# Side-chain preferences of a minibinder against a dioxygenase ferredoxin

The starting design was a helical minibinder of 88 residues that lay with its third and fourth helices against the ferredoxin subunit of anthranilate 1,2-dioxygenase from Pseudomonadota. All structures and binding outcomes described here were predicted computationally, and none was measured.

Target sequence: MSRDVICQVDDLAPGEPLKIEIGGRELAVFRVADEVYVIDDQCTHGPGSLSEGELDGYVIECDFHQGGFDIRTGEAVIPPCMVPVRTYAVELVDGAVIVDFDQAAVACANKVRAEAGA

Starting binder: SRILRKYFLRLKELIEESPYKEKILKLYKEAEKKIDFDKFSFESQMEIFILIGDVIKILRKSEDPDDKKLLKRVKEFRAEYNEEMKNQ

The two are predicted to dock like this:
Amino acid sequence: MSRDVICQVDDLAPGEPLKIEIGGRELAVFRVADEVYVIDDQCTHGPGSLSEGELDGYVIECDFHQGGFDIRTGEAVIPPCMVPVRTYAVELVDGAVIVDFDQAAVACANKVRAEAGA
Amino acid sequence: SRILRKYFLRLKELIEESPYKEKILKLYKEAEKKIDFDKFSFESQMEIFILIGDVIKILRKSEDPDDKKLLKRVKEFRAEYNEEMKNQ
């Protein structure tokens, strides 16, 4: 099935990432206030696990070299992370966190040496 | 590059405040060997980011309250460096 319940909102403490393994995928799940975001757990820079990292606002820092991604977009925003991470569309239904695995997205890569928005 | 050397030296000043400074200075000196300060390059920019990240990792594990305060300052330094690199 392309849509699946991956966890309950009550499984998520604000600011504490949760790792979910489902259907051969490893996902990092984040709660910020009443918002829920889901991305791939594997850091694109190295062997780091994003659910094992530190969340600061909307930025998750990988536990390997402390590079970072915006959990809303998957964009790499703190080098040495340069390659975006896959995001998943999330729906909340009666406290269930539902992911549509056909609605995954990968943002364009940001490059540190090029000025963003120039 | 004068900008890379400026930030690299400022990072040294920050790490001198830590009781872990011997461990951190070893990492600092290893990074220095990999950086070409005469050439503004992607590789040299990344080596500084990697060093900052490794410092943050060490400070996060510290129970010393001065290191917890220093952690905030190093993260602010990283944000400043990141913004500067975007403007280059």

On the target's loops, binder M46, F49 and I50 covered a patch formed by P79, P80 and H65. Binder F42 rested against target M82, while binder D54 and N82 hydrogen bonded to target H65 and the V77 backbone, respectively.

The target's strands offered a more polar surface. Binder R60, K75 and R78 formed salt bridges with target E61, and K75 also paired with target D56. Binder I56 and K57 lay against target Q66. Each step below applied mutations to the parent sequence, meaning the best binder found up to that point.

## The proline loop and the acidic strands

The first step combined I50→S with R78→N and produced a large predicted loss. In the parent sequence, I50 had covered target H65 and P80, while R78 had paired with target E61, hydrogen bonded to the Q66 backbone and leaned on I78. The variant could not be placed reliably. Its shorter, neutral side chains probably gave up both nonpolar contact and charge pairing.

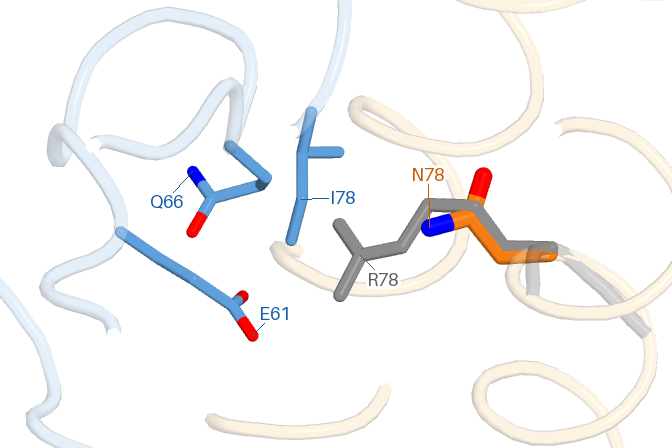
Binder R78→N near target E61, Q66 and I78, with the variant laid onto the parent's pose, the old side chain gray, the new one orange and target residues blue. Here and below, any dashes link polar atoms that lie close in one sampled model; some don't hold up in repeat predictions, and the text doesn't count them.

With M46→V, N82→M and M85→K, computed binding went down. M46 had spanned target P79 and P80, whereas the shorter valine only grazed P80. The new methionine at binder position 82 exchanged a hydrogen bond to the target's V77 backbone for contact with I78, and position 85 had no lasting contact before or after. Thinner coverage of the prolines was one plausible cause.

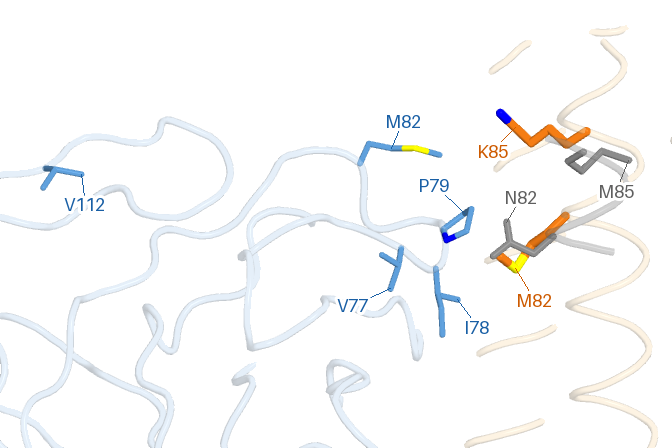
Binder N82→M and M85→K, shown with target V77, I78, P79 and M82.

The next step made D54→R, R60→A, R78→D and K86→L, and the modelled interface deteriorated sharply. No dependable pose emerged. The mutations removed the arginines paired with target E61, put a carboxylate near that acid and replaced the aspartate bonded to target H65, so mismatched charge seemed a likely contributor. Binder K86 had made no persistent contact.

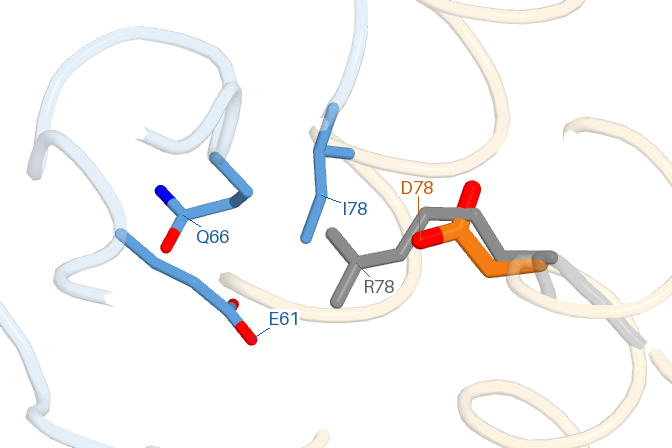
Binder R78→D, overlaid on the parent's pose beside target E61, Q66 and I78.

Together, I50→M, R60→Y and N82→L gave a predicted gain and were carried forward. M50 kept the contacts with target H65 and P80. Y60 gave up the arginine's salt bridge to target E61 and hydrogen bond to Q66, but lay across E54, E61 and Q66 and hydrogen bonded to E61, as a ring bearing a hydroxyl can. L82 traded the bond to target V77 for nonpolar contact with P79.

Elsewhere, binder K57 gained a salt bridge to target D63, and binder F42 loosened from target M82. Better packing may have outweighed the lost interactions, although no single mutation could be credited.

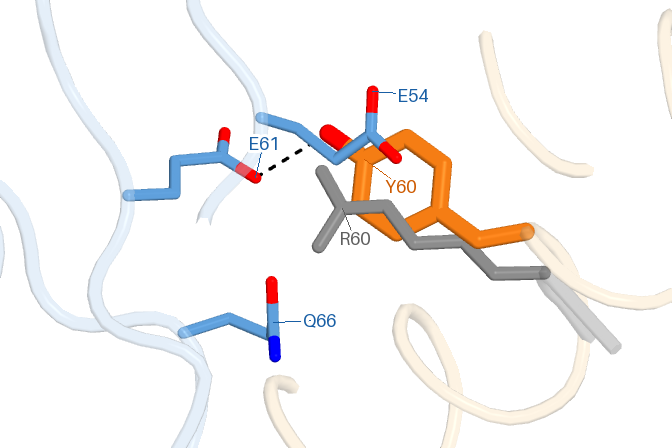
Binder R60→Y among target E54, E61 and Q66.

## Around target H65, E61 and Q66

Predicted binding was far weaker after M50→F, D54→H and K75→Y. Binder M50 and D54 had both met target H65, and K75 had bridged target D56 and E61. With no trustworthy pose, the explanation remained an inference: the new rings may have crowded the target histidine, while tyrosine could not supply lysine's charge.

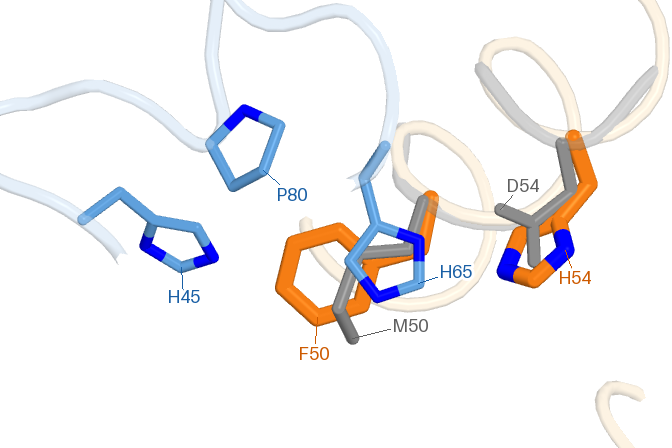
Binder M50→F and D54→H, superposed on the parent's pose near target H45, H65 and P80.

A step comprising F49→S, Y60→D and R78→F sent computed binding steeply down. The binder's placement became uncertain. Serine offered little to replace the phenyl ring on target P79, and target E61 stood to lose its tyrosine and arginine partners while acquiring an acidic neighbour. Both the loop and strand contacts may therefore have suffered.

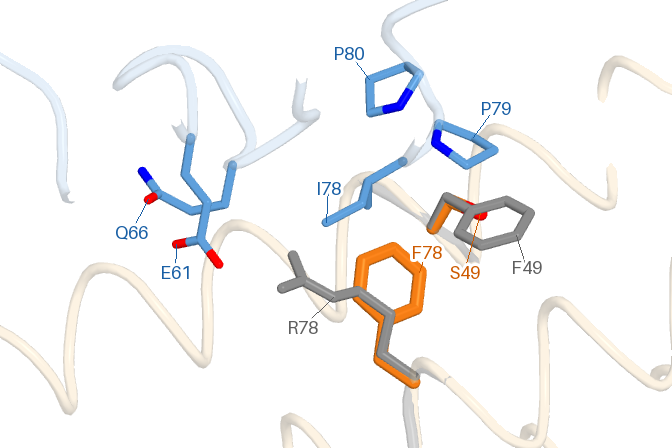
Binder R78→F and F49→S, laid onto the parent's pose with target E61, Q66, I78, P79 and P80.

The combination of F42→L, M50→K, R78→V and L82→F brought a large predicted loss. No convincing complex was obtained. Lysine introduced a charge where M50 had covered target H65 and P80, and valine could not reproduce the salt bridge to target E61. Binder L82 had rested on target P79 and binder F42 had only brushed target M82, but the effects of replacing them could not be separated.

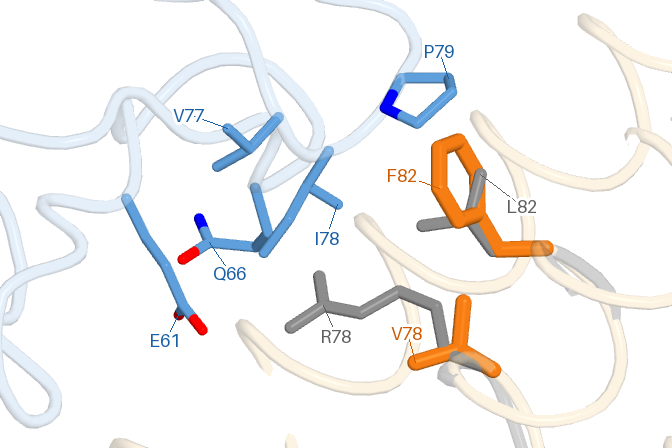
Binder R78→V and L82→F in the parent's pose, with target E61, Q66, V77, I78 and P79.

When D54→F, I56→L and R78→Y were introduced, the modelled interface deteriorated severely. The variant had no well-defined position. Phenylalanine could not inherit the hydrogen bond to target H65, nor tyrosine the salt bridge to target E61. The leucine beside target Q66 was chemically the mildest change, although that did not establish that it was harmless.

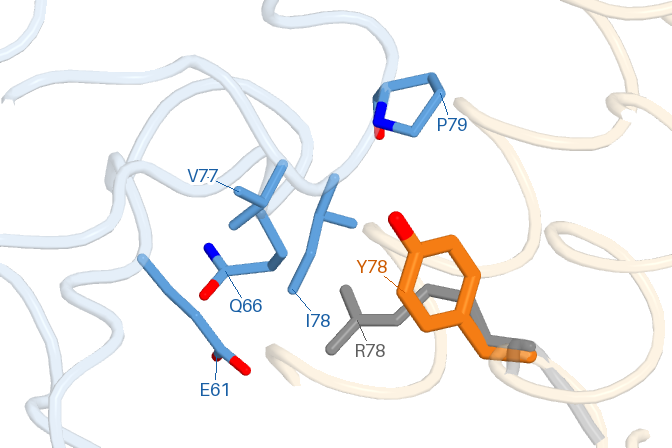
Binder R78→Y, overlaid on the parent's pose near target E61, Q66, V77, I78 and P79.

F49→S, I56→F, K75→L and R78→N together made predicted binding much weaker. The original residues had linked helix 3 to target P79 and Q66, and helix 4 to target D56 and E61. New contacts could not be assigned, but removing positive charge opposite these acids, along with the ring on the proline, offered a reasonable explanation.

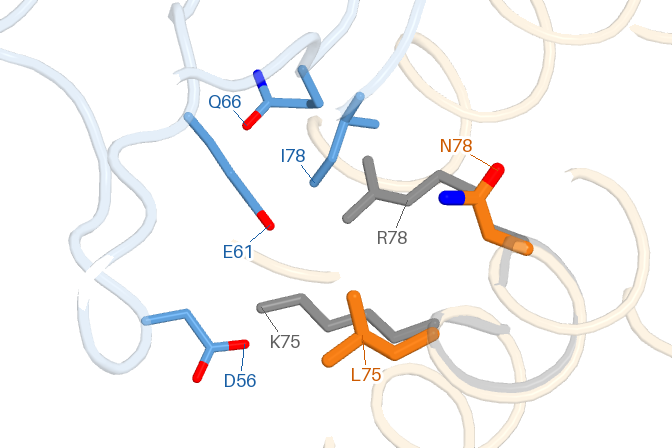
Binder R78→N and K75→L, placed in the parent's pose beside target D56, E61, Q66 and I78.

The following step, M46→I, F49→L and R78→M, also ended in a large predicted loss. The side chains that had faced target P79 and P80 stayed hydrophobic, and methionine could in principle lie against target I78 as arginine had. Yet no reliable pose remained, suggesting that side-chain shape at the prolines, arginine's charged tip, or both mattered.

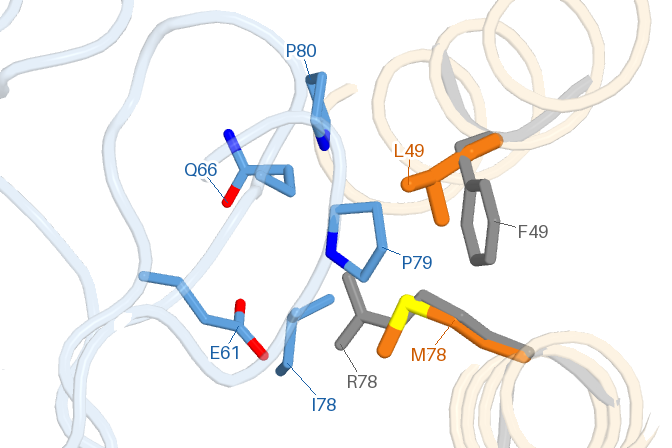
Binder R78→M and F49→L, superposed on the parent's pose with target E61, Q66, I78, P79 and P80.

With M46→F, K57→R, Y60→I and R78→Q, computed binding went down a long way. The bound arrangement was again unresolved. Isoleucine lacked the hydroxyl, and glutamine the charge, that had engaged target E61. Bulkier replacements for M46 on the target prolines and for K57 at target D63 may have added to the cost.

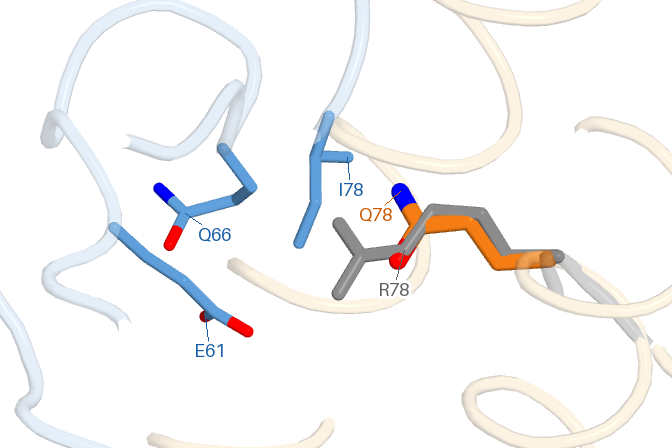
Binder R78→Q, laid onto the parent's pose near target E61, Q66 and I78.

## The supporting scaffold and the contact helices

The mutations R2→N, I24→M, F40→L and L51→V improved the modelled interface and entered the parent sequence. None of these positions, in helices 1 to 3 and a loop, held a lasting target contact before or after. Binder F42 did settle back against target M82. A subtle adjustment of the fold was possible, but the contacts did not clearly explain the gain.

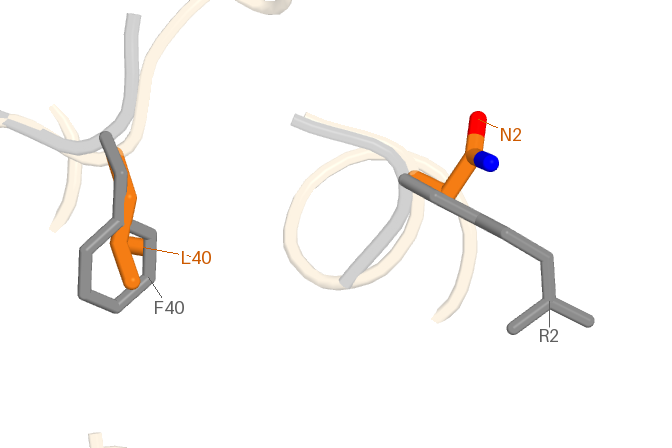
Binder R2→N and F40→L, with the old binder laid onto the new pose and no target residue near enough to draw.

Pairing K57→R with Y60→K left predicted binding far weaker. R57 hydrogen bonded to the target's F64 backbone in place of lysine's salt bridge to D63 and contact with Q66. K60 formed salt bridges to target E54 and E61 and a hydrogen bond to Q66, but lacked tyrosine's broad packing. Binder K75 also switched from target D56 to E54. The new charge pairs apparently could not compensate for what had been displaced.

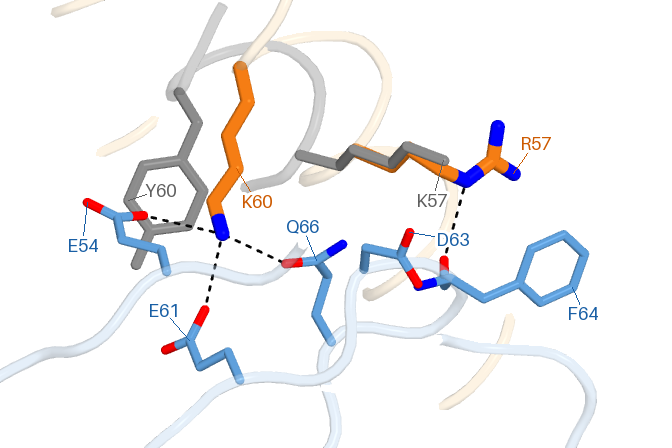
Binder Y60→K and K57→R with target E54, E61, D63, F64 and Q66.

P19→V and F42→E yielded a predicted gain, and both were retained. Binder position 19 lay in a loop and engaged the target in neither form. F42 had rested on target M82, whereas glutamate found no regular partner. That aromatic contact thus appeared dispensable, although its removal did not itself account for the improvement.

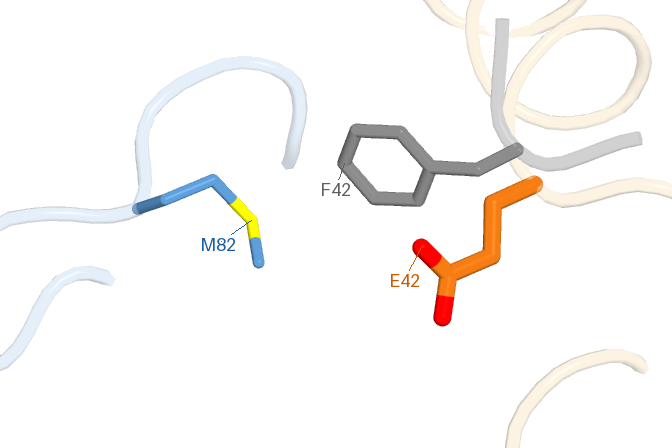
Binder F42→E, shown with target M82.

After D54→Q and R78→Q, the modelled interface deteriorated greatly. The binder could no longer be positioned with confidence. Glutamine can donate and accept hydrogen bonds, so polarity alone seemed insufficient to replace the aspartate at target H65, the arginine at target E61, or both.

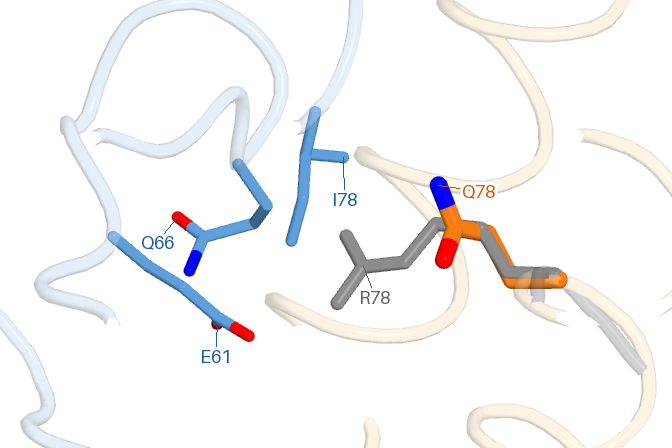
Binder R78→Q in the parent's pose, alongside target E61, Q66 and I78.

Introducing F49→W and I56→Y caused a large predicted loss. F49 had sat on target P79 and I56 against target Q66, and the variant had no credible pose. Since every charged residue was preserved, excess bulk at one or both sites was a plausible cause.

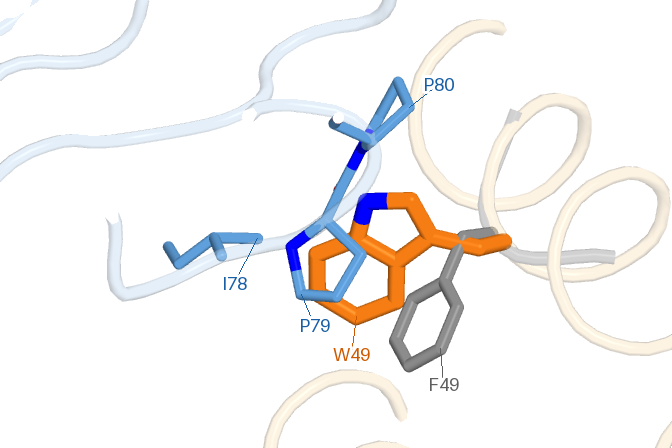
Binder F49→W, overlaid on the parent's pose with target I78, P79 and P80.

## The interface as a whole

The best design carried I50→M, R60→Y and N82→L, then R2→N, I24→M, F40→L and L51→V, and finally P19→V and F42→E. Its predicted binding was far stronger than that of the starting design, and its interface was modelled with confidence.

Final binder: SNILRKYFLRLKELIEESVYKEKMLKLYKEAEKKIDFDKLSEESQMEIFMVIGDVIKILYKSEDPDDKKLLKRVKEFRAEYLEEMKNQ

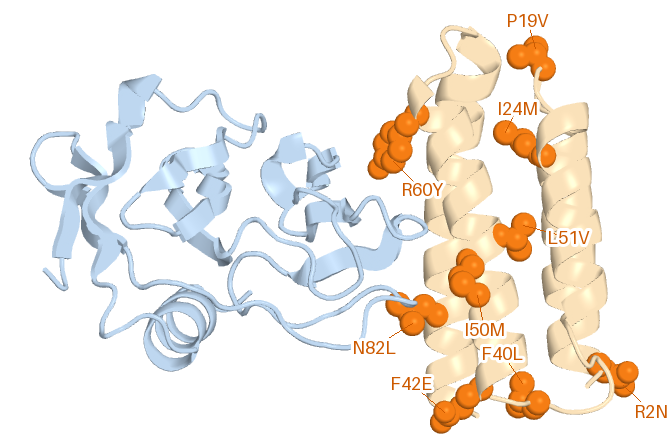
The final complex, with the target pale blue, the binder pale orange and side chains that differ from the start as orange spheres.

On the target's loops, the predictions favored fitted hydrophobic side chains. Binder M46 covered target P79, P80 and M82, binder F49 and L82 met target P79, and binder M50 lay on target H65 and P80. Beside them, the short acidic side chain of binder D54 hydrogen bonded to that histidine.

Around the strands, they favored positive charge combined with packing: binder K57 at target D63, K75 at target D56 and E61, and R78 at target E61, with aliphatic I56 against target Q66 and aromatic Y60 across target E54, E61 and Q66. Every variant that replaced binder R78 or D54 suffered a large predicted loss, although neither was ever mutated alone.

The predictions argued against combinations that shrank the side chains covering the prolines, enlarged binder F49 and I56, placed acids opposite target E61, or exchanged binder K57 and Y60 for other basic residues. They favored keeping the charged partners in place and surrounding them with nonpolar and aromatic side chains of suitable size.